Scientist: The target is small ribosomal subunit protein bS16, from unclassified Deltaproteobacteria: MATCIRLARCGMRNQPHFRVVVADSRRPVSGKFIEVIGSYNPRSADKKLSINKERFDHWKKNGACLSRTISELITNS

The starting nanobody, numbered sequentially along its chain, is: DVQLQESGGGLVQAGGSLRLSCAASGSTNNILHRGWWRQAPGKEREFVARINIIDKARLADSVKGRFTISIDSAENTLALQMNRLKPEDTAVYYCFAKDTRTYWGQGTQVTVSS

In silico complex, binder last:
Amino acid sequence: MATCIRLARCGMRNQPHFRVVVADSRRPVSGKFIEVIGSYNPRSADKKLSINKERFDHWKKNGACLSRTISELITNS
Amino acid sequence: DVQLQESGGGLVQAGGSLRLSCAASGSTNNILHRGWWRQAPGKEREFVARINIIDKARLADSVKGRFTISIDSAENTLALQMNRLKPEDTAVYYCFAKDTRTYWGQGTQVTVSS
């Protein structure tokens, strides 16, 4: 099974909030995900990106890929 | 709370090597960045190196090519390998870890004799 760590848009209109999710490597528009492991709020003043490190490490150890966006957010945070 | 403890400092001759370690304990689950700063007597604290949870490192220009930063996730330990040390590297080295707050260790002395 191929998995990927990526952003998923959080459903309320007019507010650009995101979850950090683990999902199947397929690219569904509003696809199902396996686990939520964090959040990204671009409007936050102090901490925009939150990632549960234990869950992140778990999925990485099990072969999950990272989306380019997630990699860039971690690098620039 | 996060607690950080440095080790591995000491006295070494110019051209030598040291390996610093920083053990982390406590609530480390949200730490995205870890690294090192140093402070020489009479000088301001200076950035040395940092690494993030995807193992992307940044080093100060003054130490590039000589120092290497790494993290052992299994043991929750940050390391700084310091090669080709110079007297100018003499300082107290502080490890740090960052989530919303920045956490600091107590520091470990590195002294490089000529």

All the structures and binding outcomes we discuss are computed predictions, not measurements.

Take I31->W in the binder's CDR1, where isoleucine only grazes target K53. Does this variant retain less predicted affinity than the starting design?

Colleague: Yes, it retains less. Tryptophan still only brushes K53, while binder N29 loses its hydrogen bonds to target N52 and the backbone of K53 and E54. The bulky ring probably disturbs the loop.

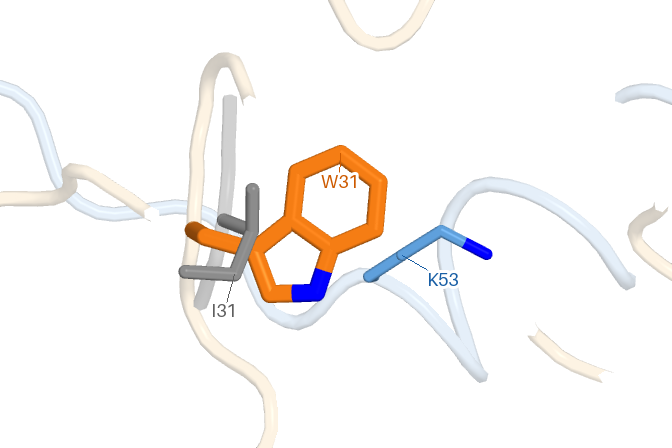
I31->W beside target K53, with the old side chain gray, the new one orange and target residues blue. The close-ups each come from a single predicted structure, whose polar contacts are dashed; the text counts only contacts that most of the models share.

Scientist: Binder L32, also in CDR1, rests against L49 on a target strand. Is predicted binding lower or higher after L32->K?

Colleague: Much lower. No reliable pose emerges, so there are no new contacts to read. A charged amine is probably a poor partner for that greasy surface.

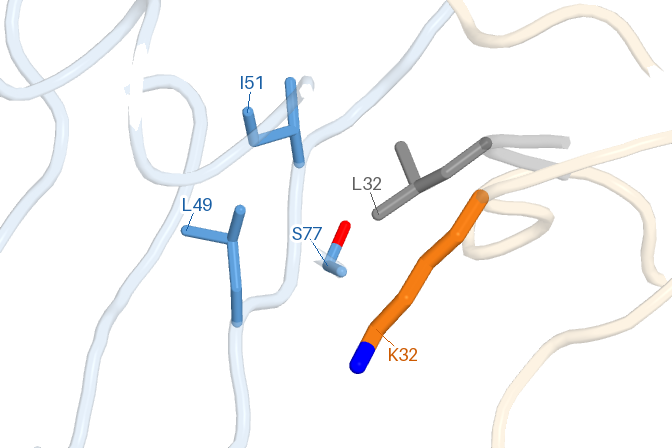
L32->K with target L49, I51 and S77.

Scientist: Binder N30 lightly touches target K47, S50, I51 and N52, and L32 has its contact with L49. Does N30->D + L32->M reduce predicted binding?

Colleague: Yes, it reduces it. Aspartate hydrogen-bonds to target S50, methionine lies against I51 and S77 instead of L49, and binder D55 gains a salt bridge to target K60. But binder N29 loses its bonds to target N52 and the E54 backbone, and binder I53 leaves target I51. Those losses may outweigh the gains, though neither swap can be blamed individually.

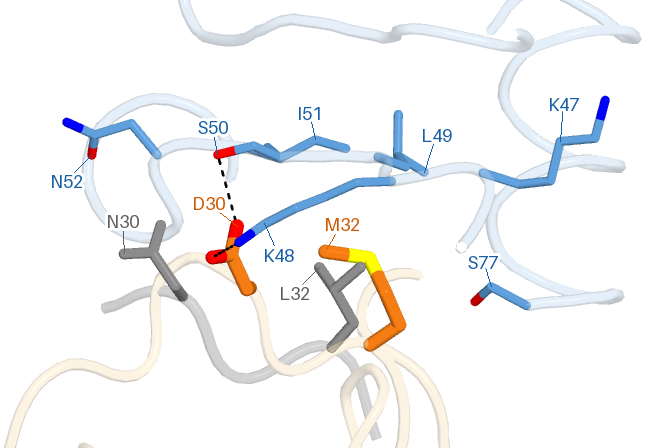
N30->D + L32->M with target K47 through N52 and S77.

Scientist: In CDR2, binder I53 contacts target I51, K53, F56 and I74, and binder I54 contacts F56, L66, S71 and I74. Is I53->Y + I54->T a stronger or weaker predicted binder than the starting design?

Colleague: Far weaker, with no dependable pose. That patch is largely hydrophobic, so tyrosine might crowd it or the smaller, polar threonine might cover it poorly. This variant cannot separate the two.

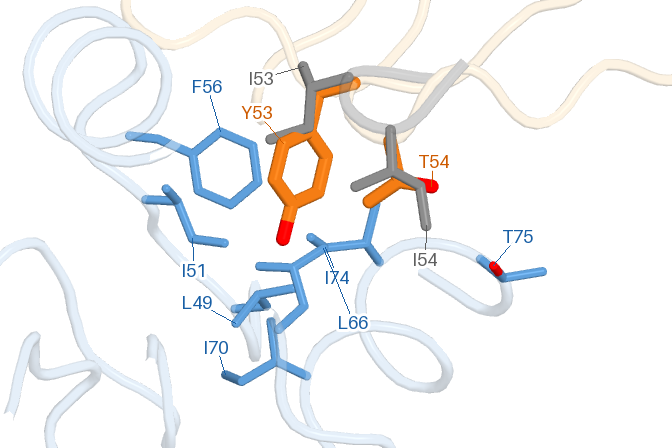
I53->Y + I54->T laid onto the earlier design's pose, near target I51, F56, L66 and I74.

Scientist: Binder N29, in CDR1, sits against target N52 and E54 and hydrogen-bonds to N52 and the backbone of K53 and E54. Does the N29->D variant retain less predicted affinity?

Colleague: Yes, it retains less. Of those bonds, only the backbone-to-backbone link with K53 survives. Aspartate lacks the amide's hydrogen-bond donor and puts a negative charge near target E54, both plausible costs.

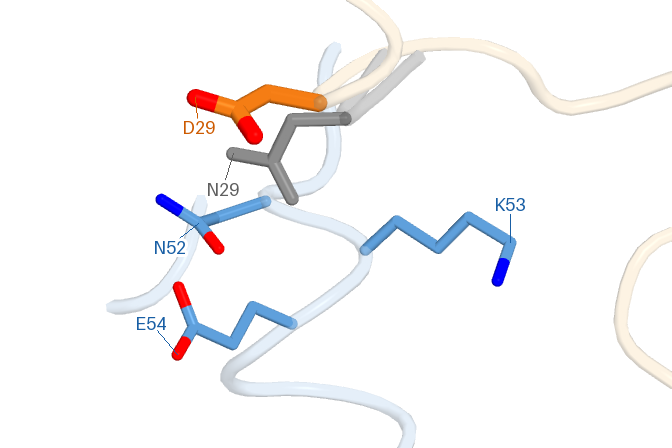
N29->D with target N52, K53 and E54.

Scientist: From that same hydrogen-bonded asparagine, is predicted binding lower or higher after N29->W?

Colleague: Lower. Tryptophan leans on target N52 and keeps the backbone link to K53, but the other bonds disappear. Since an uncharged replacement also suffers, the amide itself seems to matter.

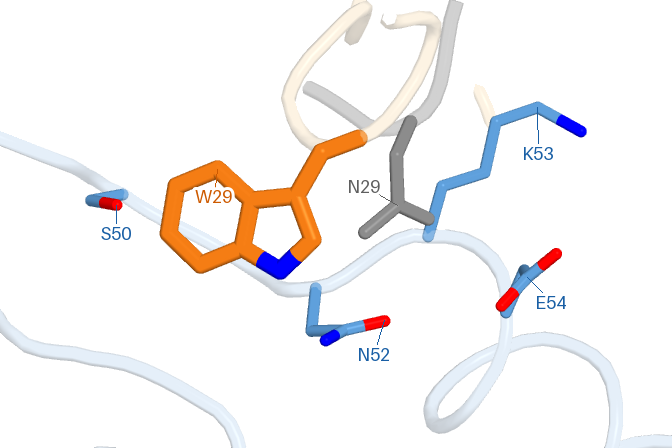
N29->W with target S50, N52, K53 and E54.

Scientist: Back to binder N30 and its faint contacts with target K47, S50, I51 and N52. Does N30->Y reduce predicted binding?

Colleague: No, it increases it, and this becomes the best design so far. Tyrosine packs against target I51 and N52, and binder L32 now reaches I51 too. Binder N29 stops packing against target N52 but still hydrogen-bonds to it, and binder I54 loses target L66. The broad ring probably covers surface that asparagine left underused.

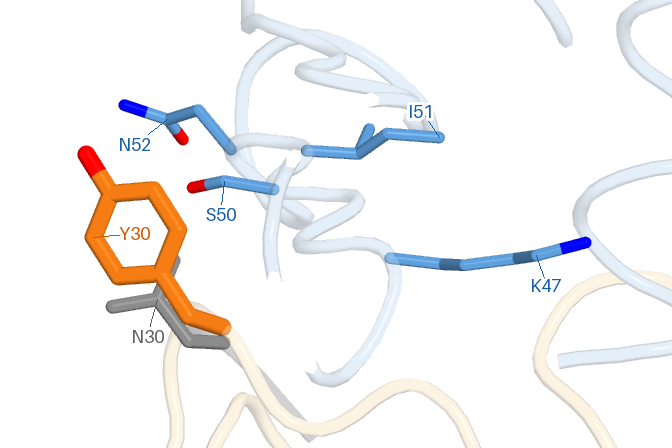
N30->Y with target K47, S50, I51 and N52.

Scientist: With Y30 carried forward, consider the binder's own N52, in CDR2, which touches I74 on a target helix. Is N52->L a stronger or weaker predicted binder than the best design so far?

Colleague: Weaker. Leucine contacts target I74 and T75, binder I54 regains target L66, and binder T100 meets target D46 and K47. Those added contacts don't explain the drop.

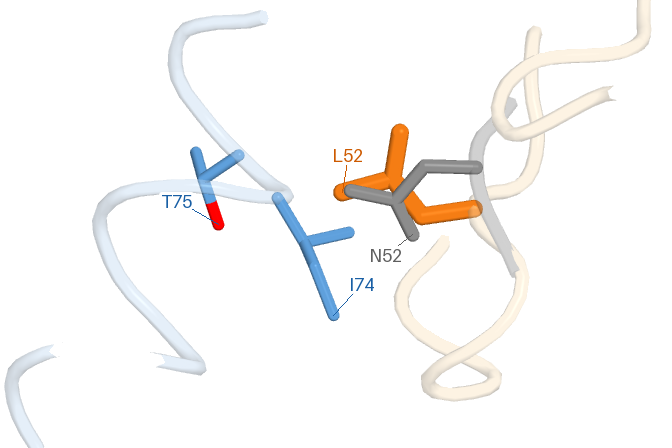
Binder N52->L with target I74 and T75.

Scientist: Binder R58, in CDR2, has no lasting target contact, and T100, in CDR3, lies against target K48. Does R58->E + T100->G retain less predicted affinity?

Colleague: No, it holds more, so both swaps join Y30 in the best design so far. Glutamate makes no lasting contact either, and glycine only skims target D46 and K47. The contacts leave the gain unexplained. A more negative binder might suit this basic target, or glycine might relax CDR3, but neither swap is isolated.

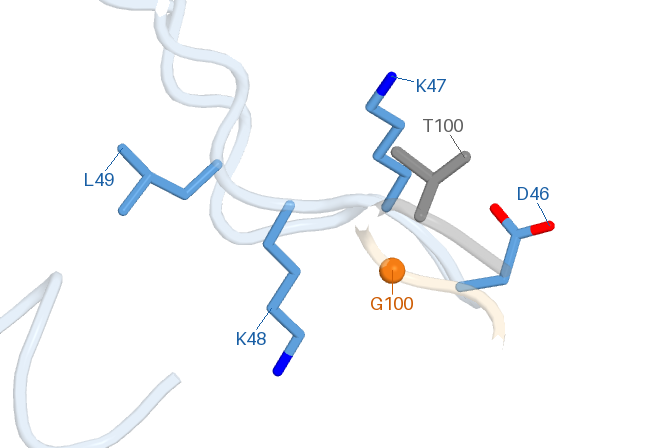
T100->G, from R58->E + T100->G, with target D46, K47, K48 and L49.

Scientist: Binder Y30 covers target I51 and N52. Is predicted binding lower or higher after Y30->D?

Colleague: Lower. Aspartate forms a salt bridge with target K47, which binder D99 now also touches, but the ring's packing is gone. An exposed charge pair, competing with water, apparently cannot replace it.

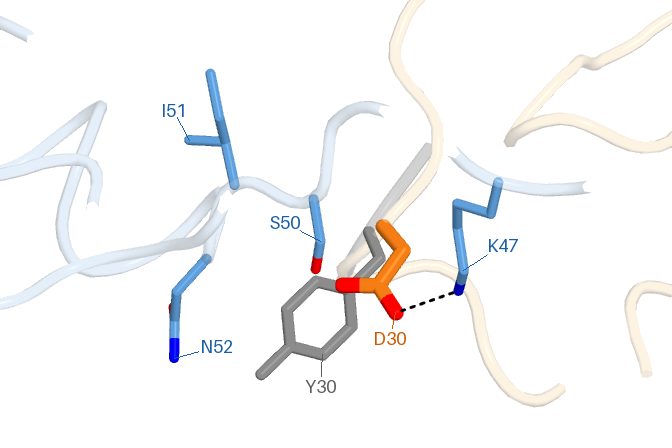
Y30->D with target K47, S50, I51 and N52.

Scientist: Binder N29 bonds to target N52 and the K53 and E54 backbone, while L32 sits on target L49 and I51. Does N29->Y + L32->Y reduce predicted binding?

Colleague: Yes, sharply, and the placement of the binder becomes uncertain. Losing the amide at 29 is a plausible cause, given the earlier swaps there, but the second tyrosine could contribute.

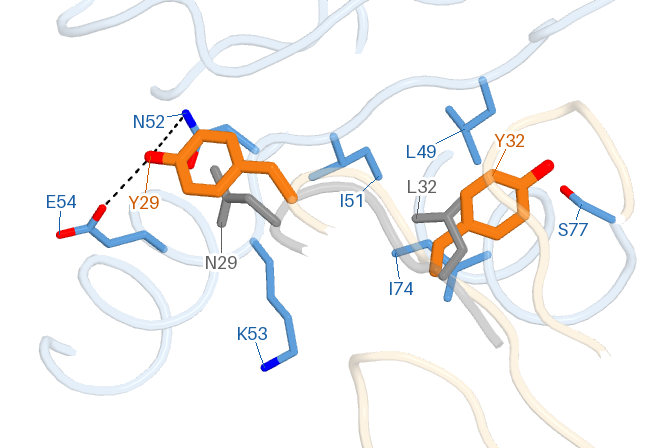
N29->Y + L32->Y with target L49, I51, N52, K53 and E54.

Scientist: Binder Y30 touches target I51 and N52, and binder I53 nestles among target I51, K53, F56 and I74. Is Y30->L + I53->W a stronger or weaker predicted binder?

Colleague: Much weaker, and the pose moves. Leucine makes a backbone hydrogen bond with target I51 and contacts I51, F56 and I74. Tryptophan meets F56, L66 and I74 and bonds to T75. Binder N29 trades its usual bonds for one to target S50, while binder T28 takes over the K53 backbone link. The pair seems to force a poorer fit.

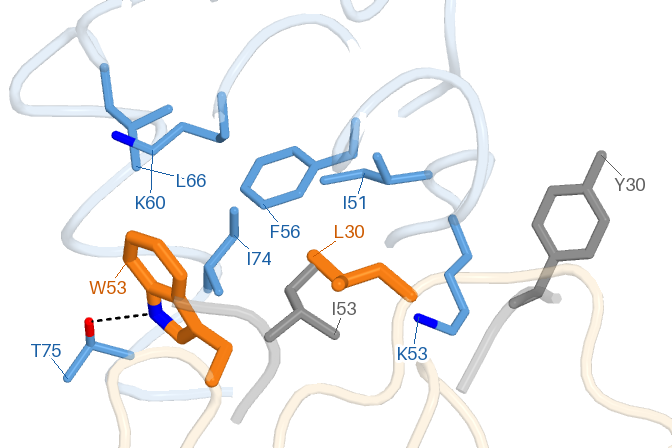
Y30->L + I53->W with target I51, F56, L66, I74 and T75.

Scientist: Binder I31 still just brushes target K53. Does the I31->Y variant retain less predicted affinity than the best design so far?

Colleague: Yes, far less. Tyrosine finds no stable contact. Binder D99 gains a salt bridge to target K47, but binder N29 loses its bonds to target N52 and the E54 backbone, and binder I53 leaves target K53. As with tryptophan, a ring here seems to unsettle its neighbors.

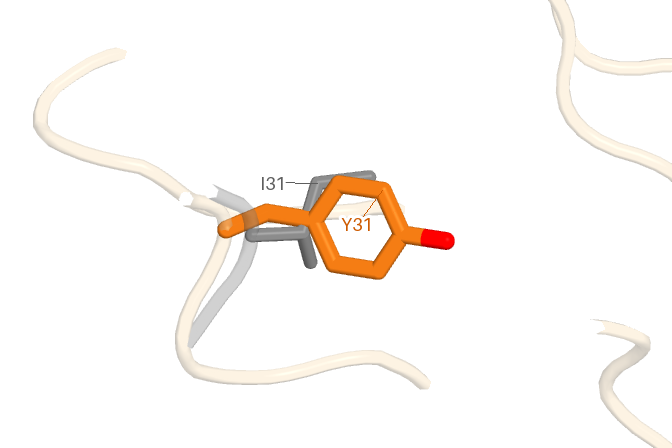
I31->Y, with no target residue close enough to be drawn.

Scientist: Is predicted binding lower or higher after Y30->L alone, replacing the ring on target I51 and N52?

Colleague: Lower. Leucine keeps I51 but loses N52, suggesting that hydrophobicity without a ring's breadth is not enough. The drop is smaller than with Y30->L + I53->W, so tryptophan probably added to that loss.

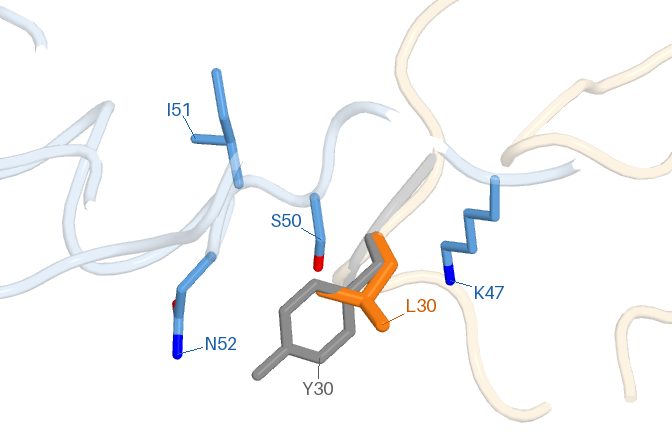
Y30->L with target K47, S50, I51 and N52.

Scientist: Return to binder N52, against target I74. Does N52->D reduce predicted binding?

Colleague: No, binding holds about level, and the best design so far keeps asparagine. Aspartate still touches I74 and adds a hydrogen bond to target T75. Binder K98 bonds to the backbone of target S77, while binder I53 loses target I51. Set beside leucine, this suggests a small polar residue suits the position.

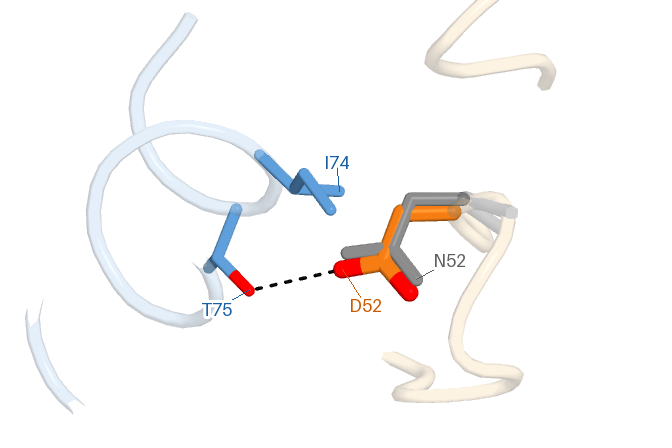
Binder N52->D with target I74 and T75.

Scientist: Binder I53 contacts target I51, K53, F56 and I74, and G100 skims target D46 and K47. Is I53->V + G100->Q a stronger or weaker predicted binder?

Colleague: Far weaker. The shorter valine keeps the other contacts but misses I51, and glutamine settles against K47. An underfilled hydrophobic patch or the loss of glycine's flexibility could be responsible, or both.

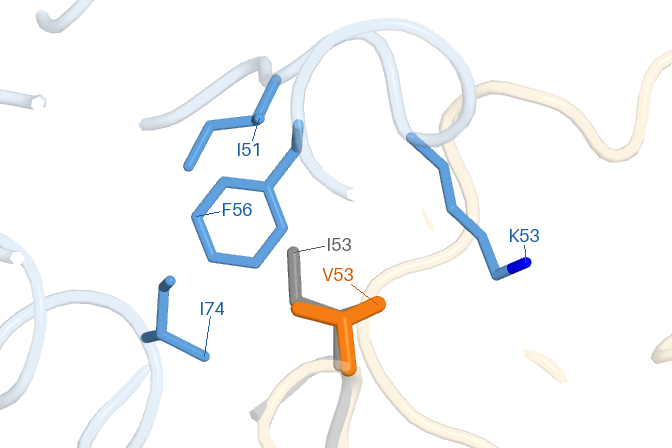
I53->V, from I53->V + G100->Q, with target I51, K53, F56 and I74.

Scientist: Now N29->Y alone, at the residue bonded to target N52 and the K53 and E54 backbone. Does it retain less predicted affinity?

Colleague: Yes, much less. Tyrosine lies against E54 and binder Y30 picks up target S50, but of those bonds only the K53 backbone link remains. Again the amide seems necessary. This swap is costly enough by itself that the earlier pair says little about L32->Y.

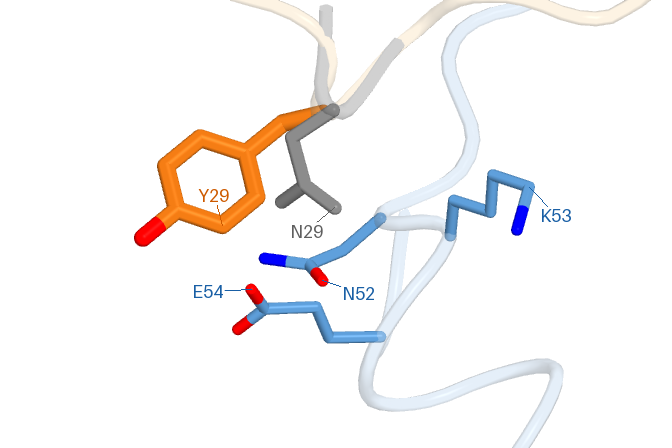
N29->Y with target N52, K53 and E54.

Scientist: Is predicted binding lower or higher after Y30->W, changing the ring that covers target I51 and N52?

Colleague: Neither; it is essentially the same, so tyrosine stays. Tryptophan keeps both contacts and adds target S50. Either aromatic face seems to do the job.

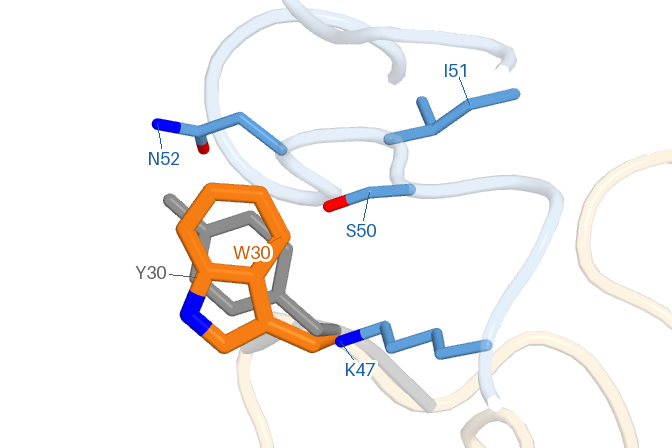
Y30->W with target K47, S50, I51 and N52.

Scientist: Which design comes out best overall?

Colleague: The one with N30->Y + R58->E + T100->G. It is predicted to bind far better than the start, with moderate confidence in its modelled interface. Its sequence is: DVQLQESGGGLVQAGGSLRLSCAASGSTNYILHRGWWRQAPGKEREFVARINIIDKAELADSVKGRFTISIDSAENTLALQMNRLKPEDTAVYYCFAKDGRTYWGQGTQVTVSS

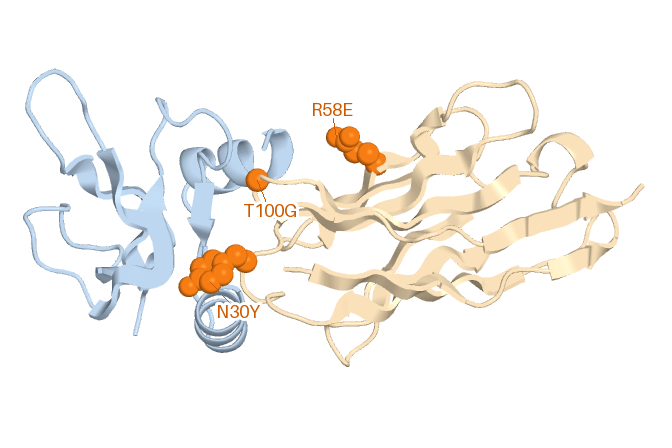
The whole final complex, with the target pale blue, the binder pale orange and side chains that differ from the start as orange spheres.

Scientist: So what does this target want from a binder?

Colleague: The predictions favor an interface carried by CDR1 and CDR2. In CDR1, that means asparagine at 29, bonding to target N52 and the start of the following helix, and tyrosine or tryptophan at 30, over target I51 and N52. Leucine at 32 covers target L49 and I51. Binder H33 hydrogen-bonds to target S77 and the I74 backbone, though no variant tests it.

In CDR2, they favor asparagine or aspartate at 52, and isoleucines at 53 and 54 against the hydrophobic patch around target F56 and I74. The evidence for those isoleucines comes only from combined swaps, and binder E58 and G100 are likewise supported only as a pair.

They disfavor aromatic rings at binder positions 29 and 31, aspartate at 29 or 30, lysine at 32, and leucine at 30 or 52. New salt bridges do not appear to make up for losing the aromatic packing at 30 or the hydrogen bonds of binder N29.